# A minibinder against a bis(5'-nucleosyl)-tetraphosphatase

The starting design was an 89-residue helical minibinder that laid its first helix and the following loop across the target, a symmetrical bis(5'-nucleosyl)-tetraphosphatase from Acidaminococcaceae. All structures and binding outcomes here were predicted computationally, not measured.

Target sequence: MTIDEMKKMLEAALKYKRYTHSLAVYDTARELAKYHDADLEKVSVAALLHDCGREIPIKSNLDKAKEVGITIDFIEANQPILLHAKLGAYLAKHKYGVTDEEVLTAIAQHSTGAPQMSKTAMIVYLADLLEPSRGFFGIDEMRVLAKKDLEKTMVKAYALTIKYLLDQNLLIHPDCIYGLNELQVKFKNAAKSLR

Starting design: MEESEEDKSTRERLEELLSEVMEMESDLRQYAMFDPDGEGGIEIIEQAKKILKEKFGIDVEDSDDNKAQVRKLIDILQELKEKLKEELQ

Predicted complex (target, then binder):
């Protein structure tokens, strides 16, 4: 299936604002991919389809996940919106014909992050946070850093998200913590090696 | 299915309202809570106010602090969500 065919299907399936957001993420992710010599085709597909699971109403996420055999963890059971990422990977495979496991994994991880994220997955996660309609304090500095160092930007993105969730007394999925800590350990070990 | 036509239509309306409330809460959390003062945040705040007025007859007072506005909107939407879930049981 071509990118143009995927765009047409996605436009028919999503509300207008979510479709235009998907296009903004697609454009932003493609730009980041060029800065990092990432696989442009994988990044393009993963970014375009990252929110395709939003076709399924949030009220139906738990039932749909059970129907198709997606494992639901404790946090997802109590915050079903998080399942849109796993349902998105399911739809990307079964509706959009995506067979590349790196693309499917990037879609599945885009809400929470994860340890051992691929370059594709990090680019999609960051493009979702940094696309042009966003305007949080410090975003311009983060956009500059994202073009230079994906992993350092991921640490800042995790920190921003975790602080926000704590301030709002919202559930924190452990994958964002595992992702953050993996990168923090990596950076600590790299600093040690330079001594 | 032994529900009357009126009960069936009422249930379908309640399910659509519940879905809309859940989707709007999600959009506020996704697009406004990080950046309530950016263009995306302001747009979602205005959309939520419009939906609450049109669908539920709720007038939400404007606030100079968009962060407080987002929190107020989310609290209202969460209350509506729980009430709608109870009526659908």
């Amino acid at each position: 299936m071509t990118i143009d065919e995927m765009k047409k299907m996605l436009e028919a399936a999503l509300k207008y604002k979510r479709y235009t957001h998907s296009l903004a993420v697609y454009d932003t992710a493609r730009e980041l991919a060029k800065y990092h010599d990432a696989d442009l085709e994988k990044v393009s597909v993963a970014a375009l389809l990252h929110d395709c699971g939003r076709e399924i109403p949030i009220k139906s996420n738990l039932d749909k996940a059970k129907e198709v055999g997606i494992t639901i963890d404790f946090i997802e059971a109590n915050q079903p919106i998080l399942l849109h990422a796993k349902l998105g990977a399911y739809l990307a495979k079964h509706k959009y014909g995506v067979t590349d496991e790196e693309v499917l994994t990037a879609i599945a991880q885009h809400s929470t992050g994860a340890p051992q994220m691929s370059k594709t997955a990090m680019i999609v996660y960051l493009a979702d946070l940094l696309e042009p309609s966003r305007g949080f304090f410090g975003i311009d500095e983060m956009r500059v850093l994202a073009k230079k160092d994906l992993e350092k930007t991921m640490v800042k993105a995790y920190a921003l998200t975790i602080k926000y969730l704590l301030d709002q007394n919202l559930l924190i999925h452990p994958d964002c913590i595992y992702g953050l800590n993996e990168l923090q350990v990596k950076f600590k070990n790299a600093a040690k090696s330079l001594r | 299915m032994e529900e009357s036509e009126e009960d069936k239509s009422t249930r379908e309306r309640l399910e659509e309202l519940l879905s809309e409330v859940m989707e709007m809460e999600s959009d506020l959390r996704q697009y406004a809570m990080f950046d309530p003062d950016g263009e995306g945040g302001i747009e979602i705040i205005e959309q939520a106010k419009k939906i609450l007025k049109e669908k539920f007859g709720i007038d939400v007072e404007d606030s100079d602090d968009n962060k407080a506005q987002v929190r107020k909107l989310i609290d209202i939407l969460q209350e509506l969500k729980e009430k709608l879930k109870e009526e659908l049981q």

On the binder's first helix, E23 and D27 faced a basic patch formed by target R18 and R54. In the loop, binder F34 rested against target L129, L160 and Y164, while the second and third helices reached target K17 and Q168, respectively.

## The first helix and the basic patch

The first mutant carried S26A. The serine had hydrogen-bonded to target R54 and leaned on target I81. Relative to the start, the swap was predicted to benefit binding, and it became the current lead. Alanine gave up the hydrogen bond but nestled against both target I58 and I81, suggesting that a small nonpolar group suited this spot.

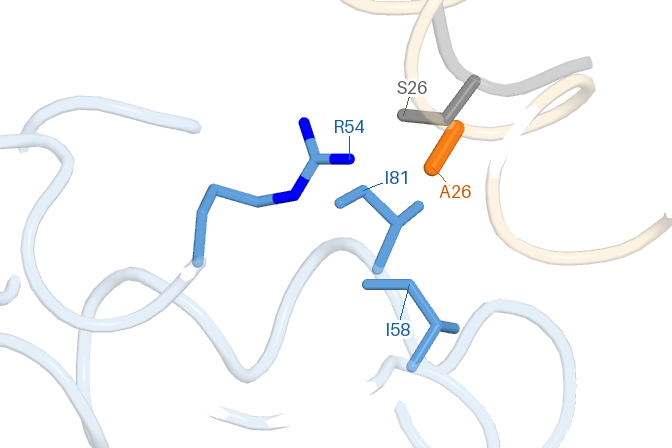
S26A beside target R54, I58 and I81, with the old side chain gray, the new one orange and target residues blue. Throughout, dashed lines are the polar contacts of just the one model drawn; a bond that most other predictions lack is treated as absent in the text.

Next came E23R, replacing a glutamate that formed salt bridges with target R18 and R54 and hydrogen-bonded to the backbone of target I58. With it, the modelled binder held the target far less firmly than the current lead did. No reliable pose emerged, probably because a positive charge now faced the target's arginines.

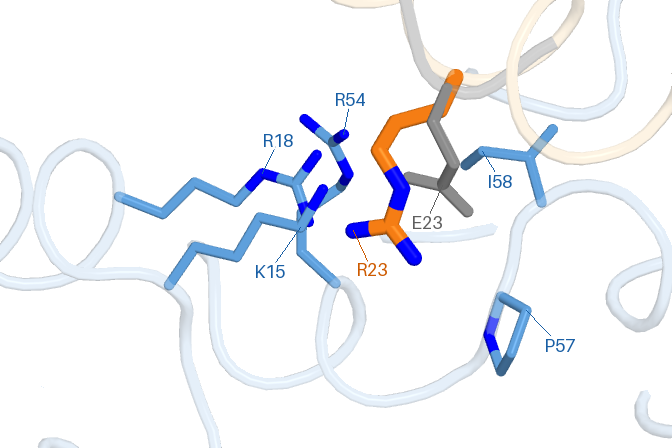
E23R laid onto the earlier design's pose, near target K15, R18, R54, P57 and I58.

## The second and third helices

In the second helix, G40L replaced a glycine whose backbone hydrogen-bonded to that of target S133. Predicted binding rose, and this mutant became the current lead. Leucine kept the backbone bond and added packing against target H21 and S133, apparently filling space that glycine had left empty.

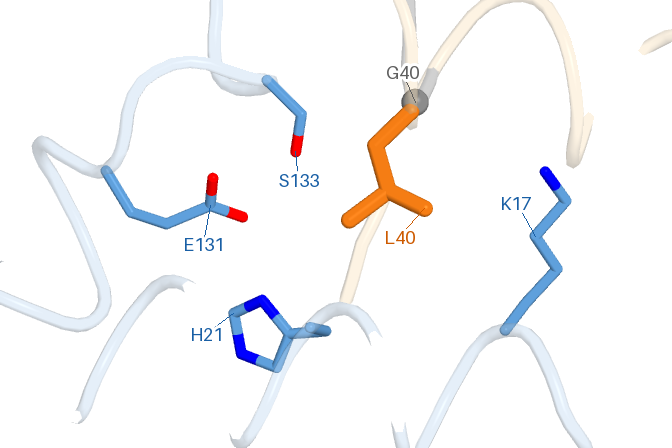
G40L with target K17, H21, E131 and S133.

In the third helix, V70T changed a valine that had no lasting contact with the target. It produced weaker computed binding and was dropped. Threonine made no lasting contact either, so any effect was presumably indirect; elsewhere, binder F34 lost touch with target T161.

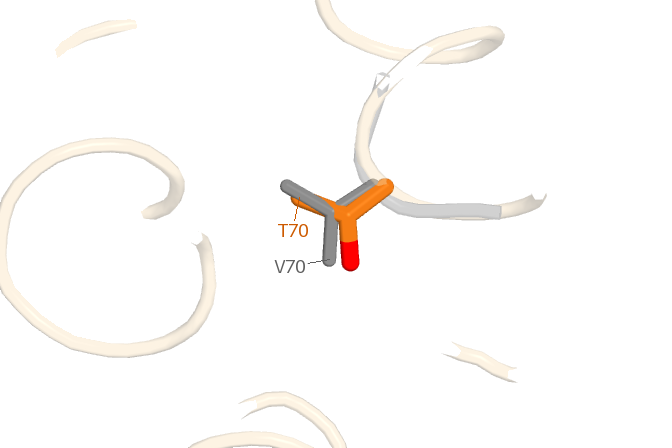
V70T, with no target residue close enough to be drawn.

## Along the first helix

R29H replaced an arginine that only grazed target Q79, I81 and L170. Relative to the current lead, the swap was likely detrimental to binding, according to the prediction. Histidine settled against target L170, but binder Q30 lost its bond to target H84, and binder Y31 lost contacts with target R18 and R134. Disturbing those neighbors may have outweighed the gain.

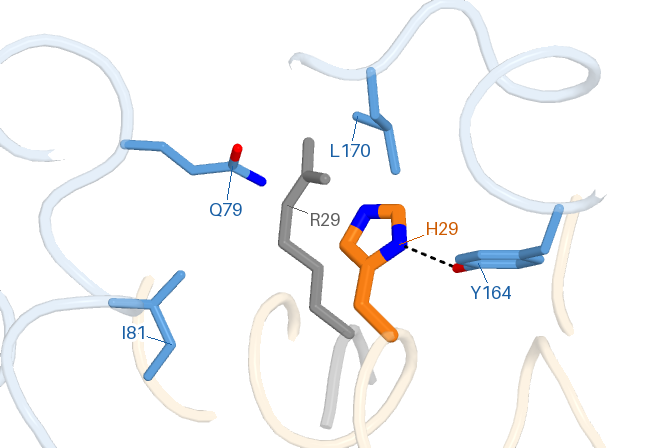
R29H with target Q79, I81, Y164 and L170.

E23Y returned to the glutamate paired with target R18 and R54. The modelled binder now held the target much less firmly. Tyrosine bonded to the backbone of target R54 and I56 and lay against target P57, I58 and I81, but the salt bridges were gone. Together with E23R, this suggested that negative charge mattered more here than added packing.

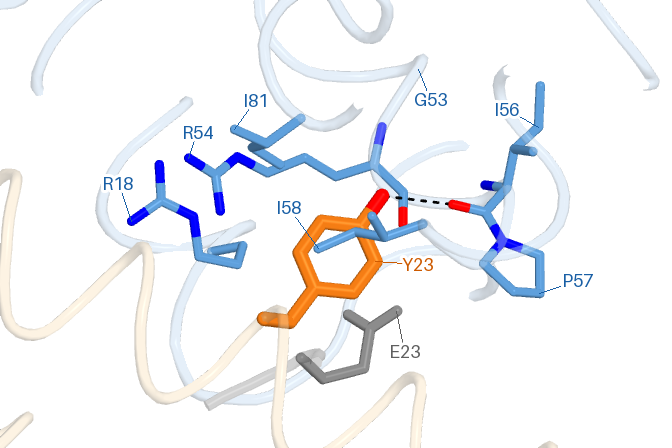
E23Y with target R18, G53, R54, I56, P57, I58 and I81.

## The loop

M33F changed a methionine that lay against target Y164 and L170, its backbone bonded to Y164. Predicted binding rose, and the swap joined S26A and G40L in the current lead. The phenylalanine itself only brushed target L129, R134, F136 and Y164. However, binder D37 picked up bonds to the backbone of target G135 and F136 as binder D35 let go of that stretch, so the benefit may have come from a repositioned loop.

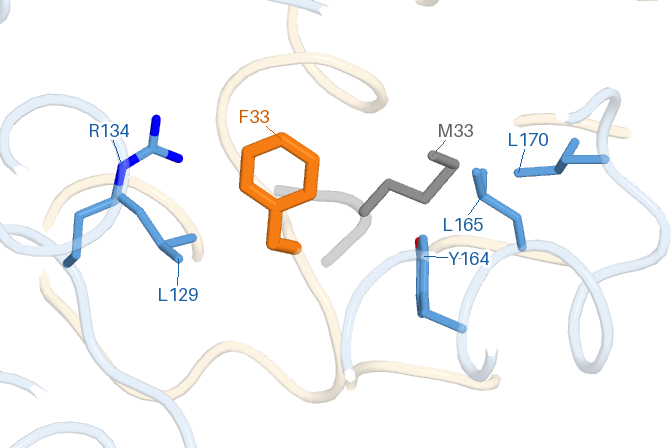
M33F with target L129, R134, Y164, L165 and L170.

## The polar face of the first helix

E15D shortened a glutamate that formed a salt bridge with target K59. What it produced was much weaker predicted binding. Aspartate kept the bridge, so the local contact did not explain the drop. Far away, binder D37 lost its hold on target G135 and F136, perhaps reflecting a shift in how the binder sat.

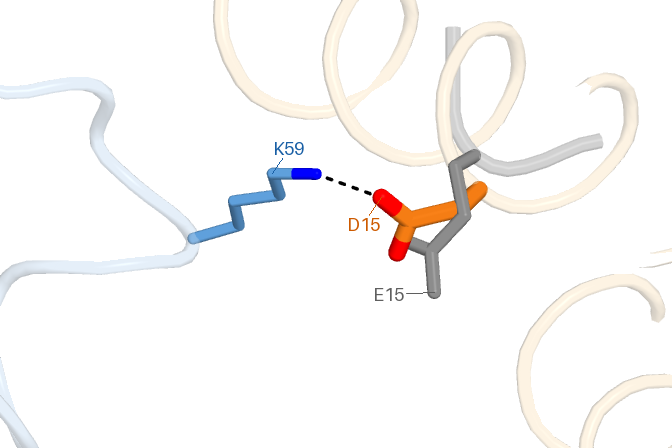
E15D with target K59.

Q30E altered a glutamine that hydrogen-bonded to target D51, R54 and H84, with its backbone bonded to target R134. Against the current lead, it was predicted to be strongly detrimental. Glutamate formed a salt bridge with R54 but sat close to target D51 and D128. Repulsion from those acids probably dominated, and glutamate could not donate hydrogen bonds as the amide had.

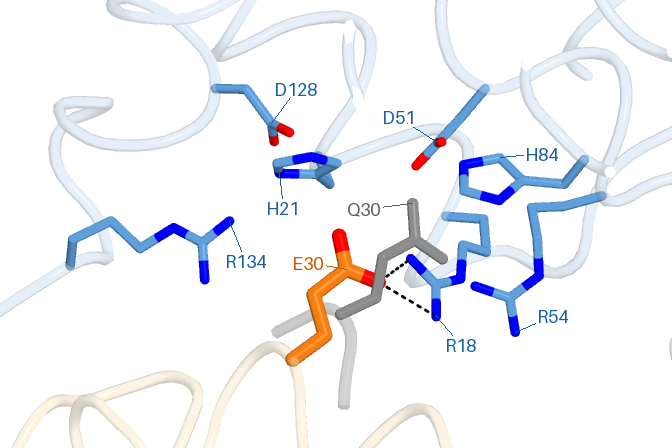
Q30E with target R18, H21, D51, R54, H84, D128 and R134.

R29H was then tried on the current lead, where the arginine now hydrogen-bonded to target Q79. The modelled binder held the target far less firmly. Histidine reached target Y164 and L170 instead, and binder D37 lost its contacts with target G135 and F136. In both backgrounds, histidine seemed to gain L170 at the expense of contacts elsewhere.

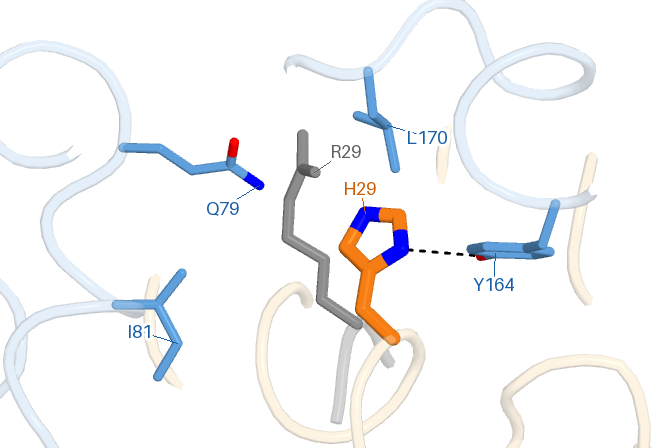
R29H in the design carrying F33, with target Q79, I81, Y164 and L170.

Q30H put a ring in place of the glutamine bonded to target D51, R54 and H84. Computed binding dropped sharply. Histidine made only glancing contact with target D128 and R134, and the hydrogen-bond network was gone. With Q30E, this pointed to a need for glutamine's particular reach and its ability both to donate and to accept hydrogen bonds.

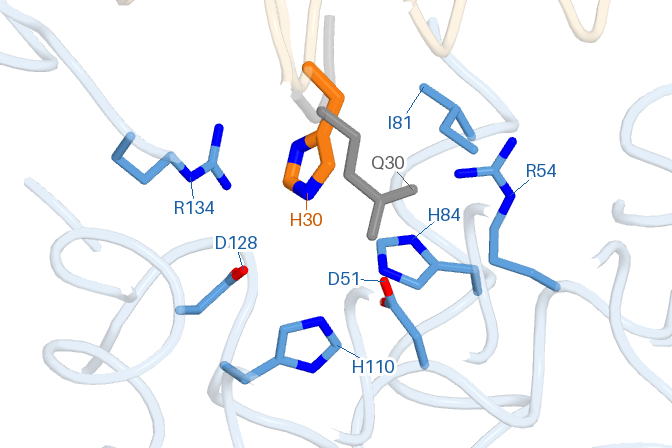
Q30H with target D51, R54, I81, H84, H110, D128 and R134.

Next door, Y31H replaced a tyrosine that rested on target R18 and H21, hydrogen-bonded to target D51 and met target R134 through its backbone. The swap produced far weaker predicted binding. Histidine retained only the packing on H21, probably being too short to reach D51 as the tyrosine's hydroxyl had.

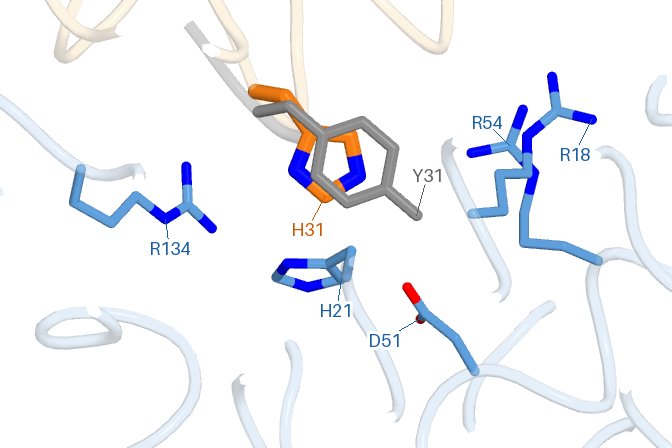
Y31H with target R18, H21, D51, R54 and R134.

E23R came up again, now in the lead carrying L40 and F33, where the glutamate still bridged target R18 and R54. It was predicted to be severely detrimental to binding. Once more there was no dependable pose, consistent with repulsion from the basic patch in either background.

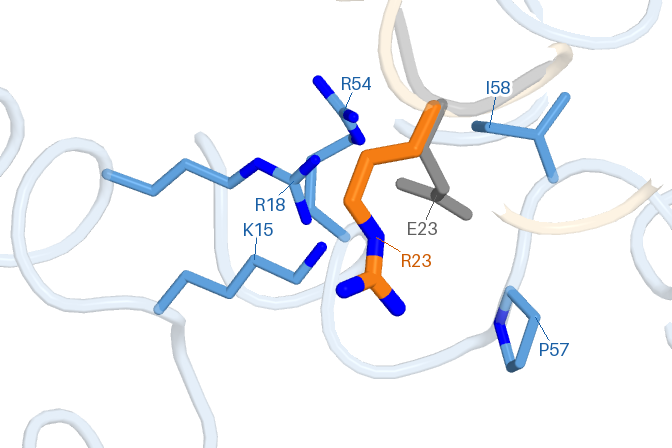
E23R laid onto the pose of the design carrying F33, near target K15, R18, R54, P57 and I58.

## The loop's pocket and the neighboring helix

F34Y added a hydroxyl to the phenylalanine seated among target L129, F136, L160, T161 and Y164. With it, the binder was predicted to hold the target far less firmly. It could not be placed with confidence, perhaps because the rigid ring drove the hydroxyl into a snug, mostly nonpolar pocket.

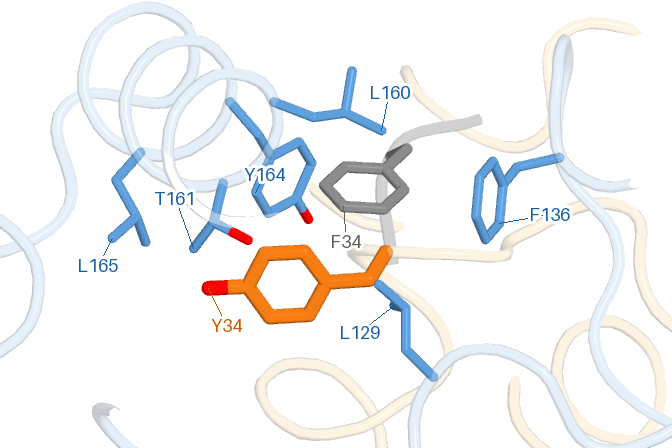
F34Y laid onto the earlier design's pose, among target L129, F136, L160, T161, Y164 and L165.

Back on the first helix, Y31K replaced the tyrosine that lay on target R18 and H21 and bonded to target D51. Modelled binding fell steeply, and no trustworthy pose was found. Lysine might have paired with D51, but it lacked the flat ring and brought positive charge near the target's arginines. Like histidine, it seemed unable to supply both tyrosine's packing and its hydrogen bond.

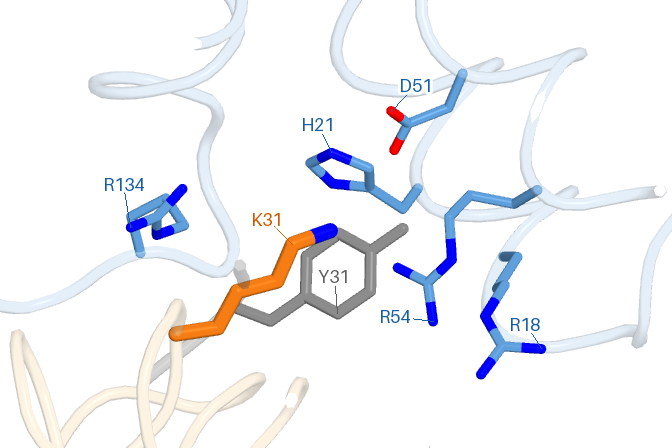
Y31K with target R18, H21, D51, R54 and R134.

D27S removed an aspartate that formed salt bridges with target R18 and R54. It produced much weaker computed binding, with no convincing pose. A short, neutral serine could not replace those bridges, which suggested that the basic patch needed this acid as well as binder E23.

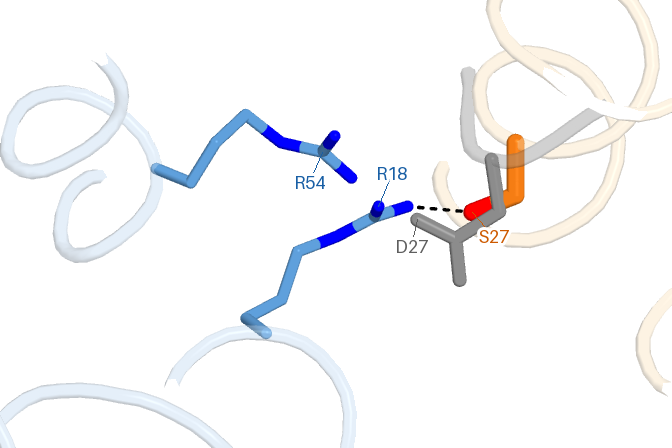
D27S with target R18 and R54.

F34K put a lysine in place of the ring enclosed by target L129, F136, L160, T161 and Y164. Relative to the current lead, it was predicted to be detrimental, though less so than F34Y. Lysine lay along target L129, T161 and Y164 and hydrogen-bonded to T161, but lost target F136 and L160. Its flexibility probably let it accommodate a polar tip where tyrosine could not, while filling the pocket less well than phenylalanine.

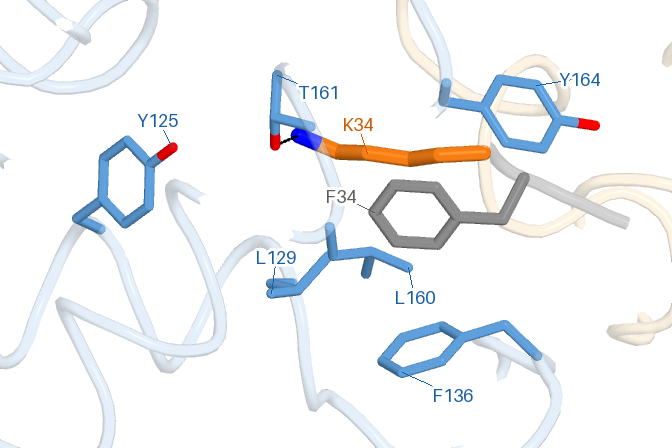
F34K with target Y125, L129, F136, L160, T161 and Y164.

## What this target wants

The best design carried S26A, G40L and M33F. Its predicted binding was far better than that of the start, and its interface was modelled with confidence.

Final design: MEESEEDKSTRERLEELLSEVMEMEADLRQYAFFDPDGELGIEIIEQAKKILKEKFGIDVEDSDDNKAQVRKLIDILQELKEKLKEELQ

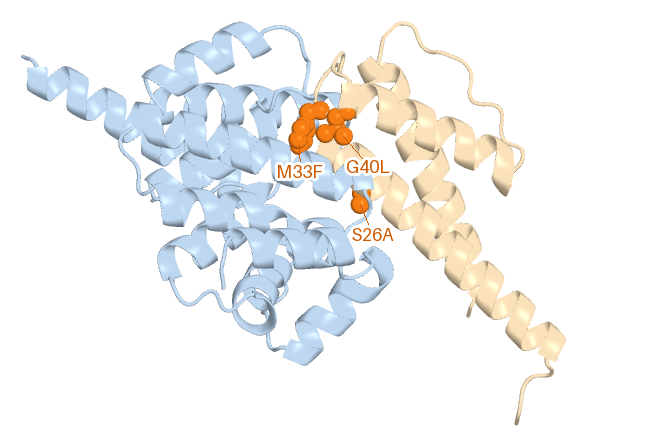
The final complex, with the target pale blue, the binder pale orange and the side chains that differ from the start shown as orange spheres.

The predictions favored a polar core on the binder's first helix: acids at 23 and 27 for target R18 and R54, glutamine at 30 for target D51, R54 and H84, and tyrosine at 31 to lie on target R18 and H21 while reaching D51.

Around that core, they favored nonpolar side chains: alanine at binder position 26 against target I58 and I81, leucine at 40 against target H21 and S133, and phenylalanine at 34 in the pocket lined by target L129, F136, L160 and Y164. Phenylalanine at 33 also helped, possibly by positioning the loop. Binder E15, R29 and V70 each fared better than the alternative tried, for less clear reasons.

The predictions argued against removing or reversing the negative charge facing the target's arginines, placing an acid beside target D51 and D128, and putting polar groups into the pocket around binder F34. Even conservative swaps such as E15D and F34Y carried large predicted costs.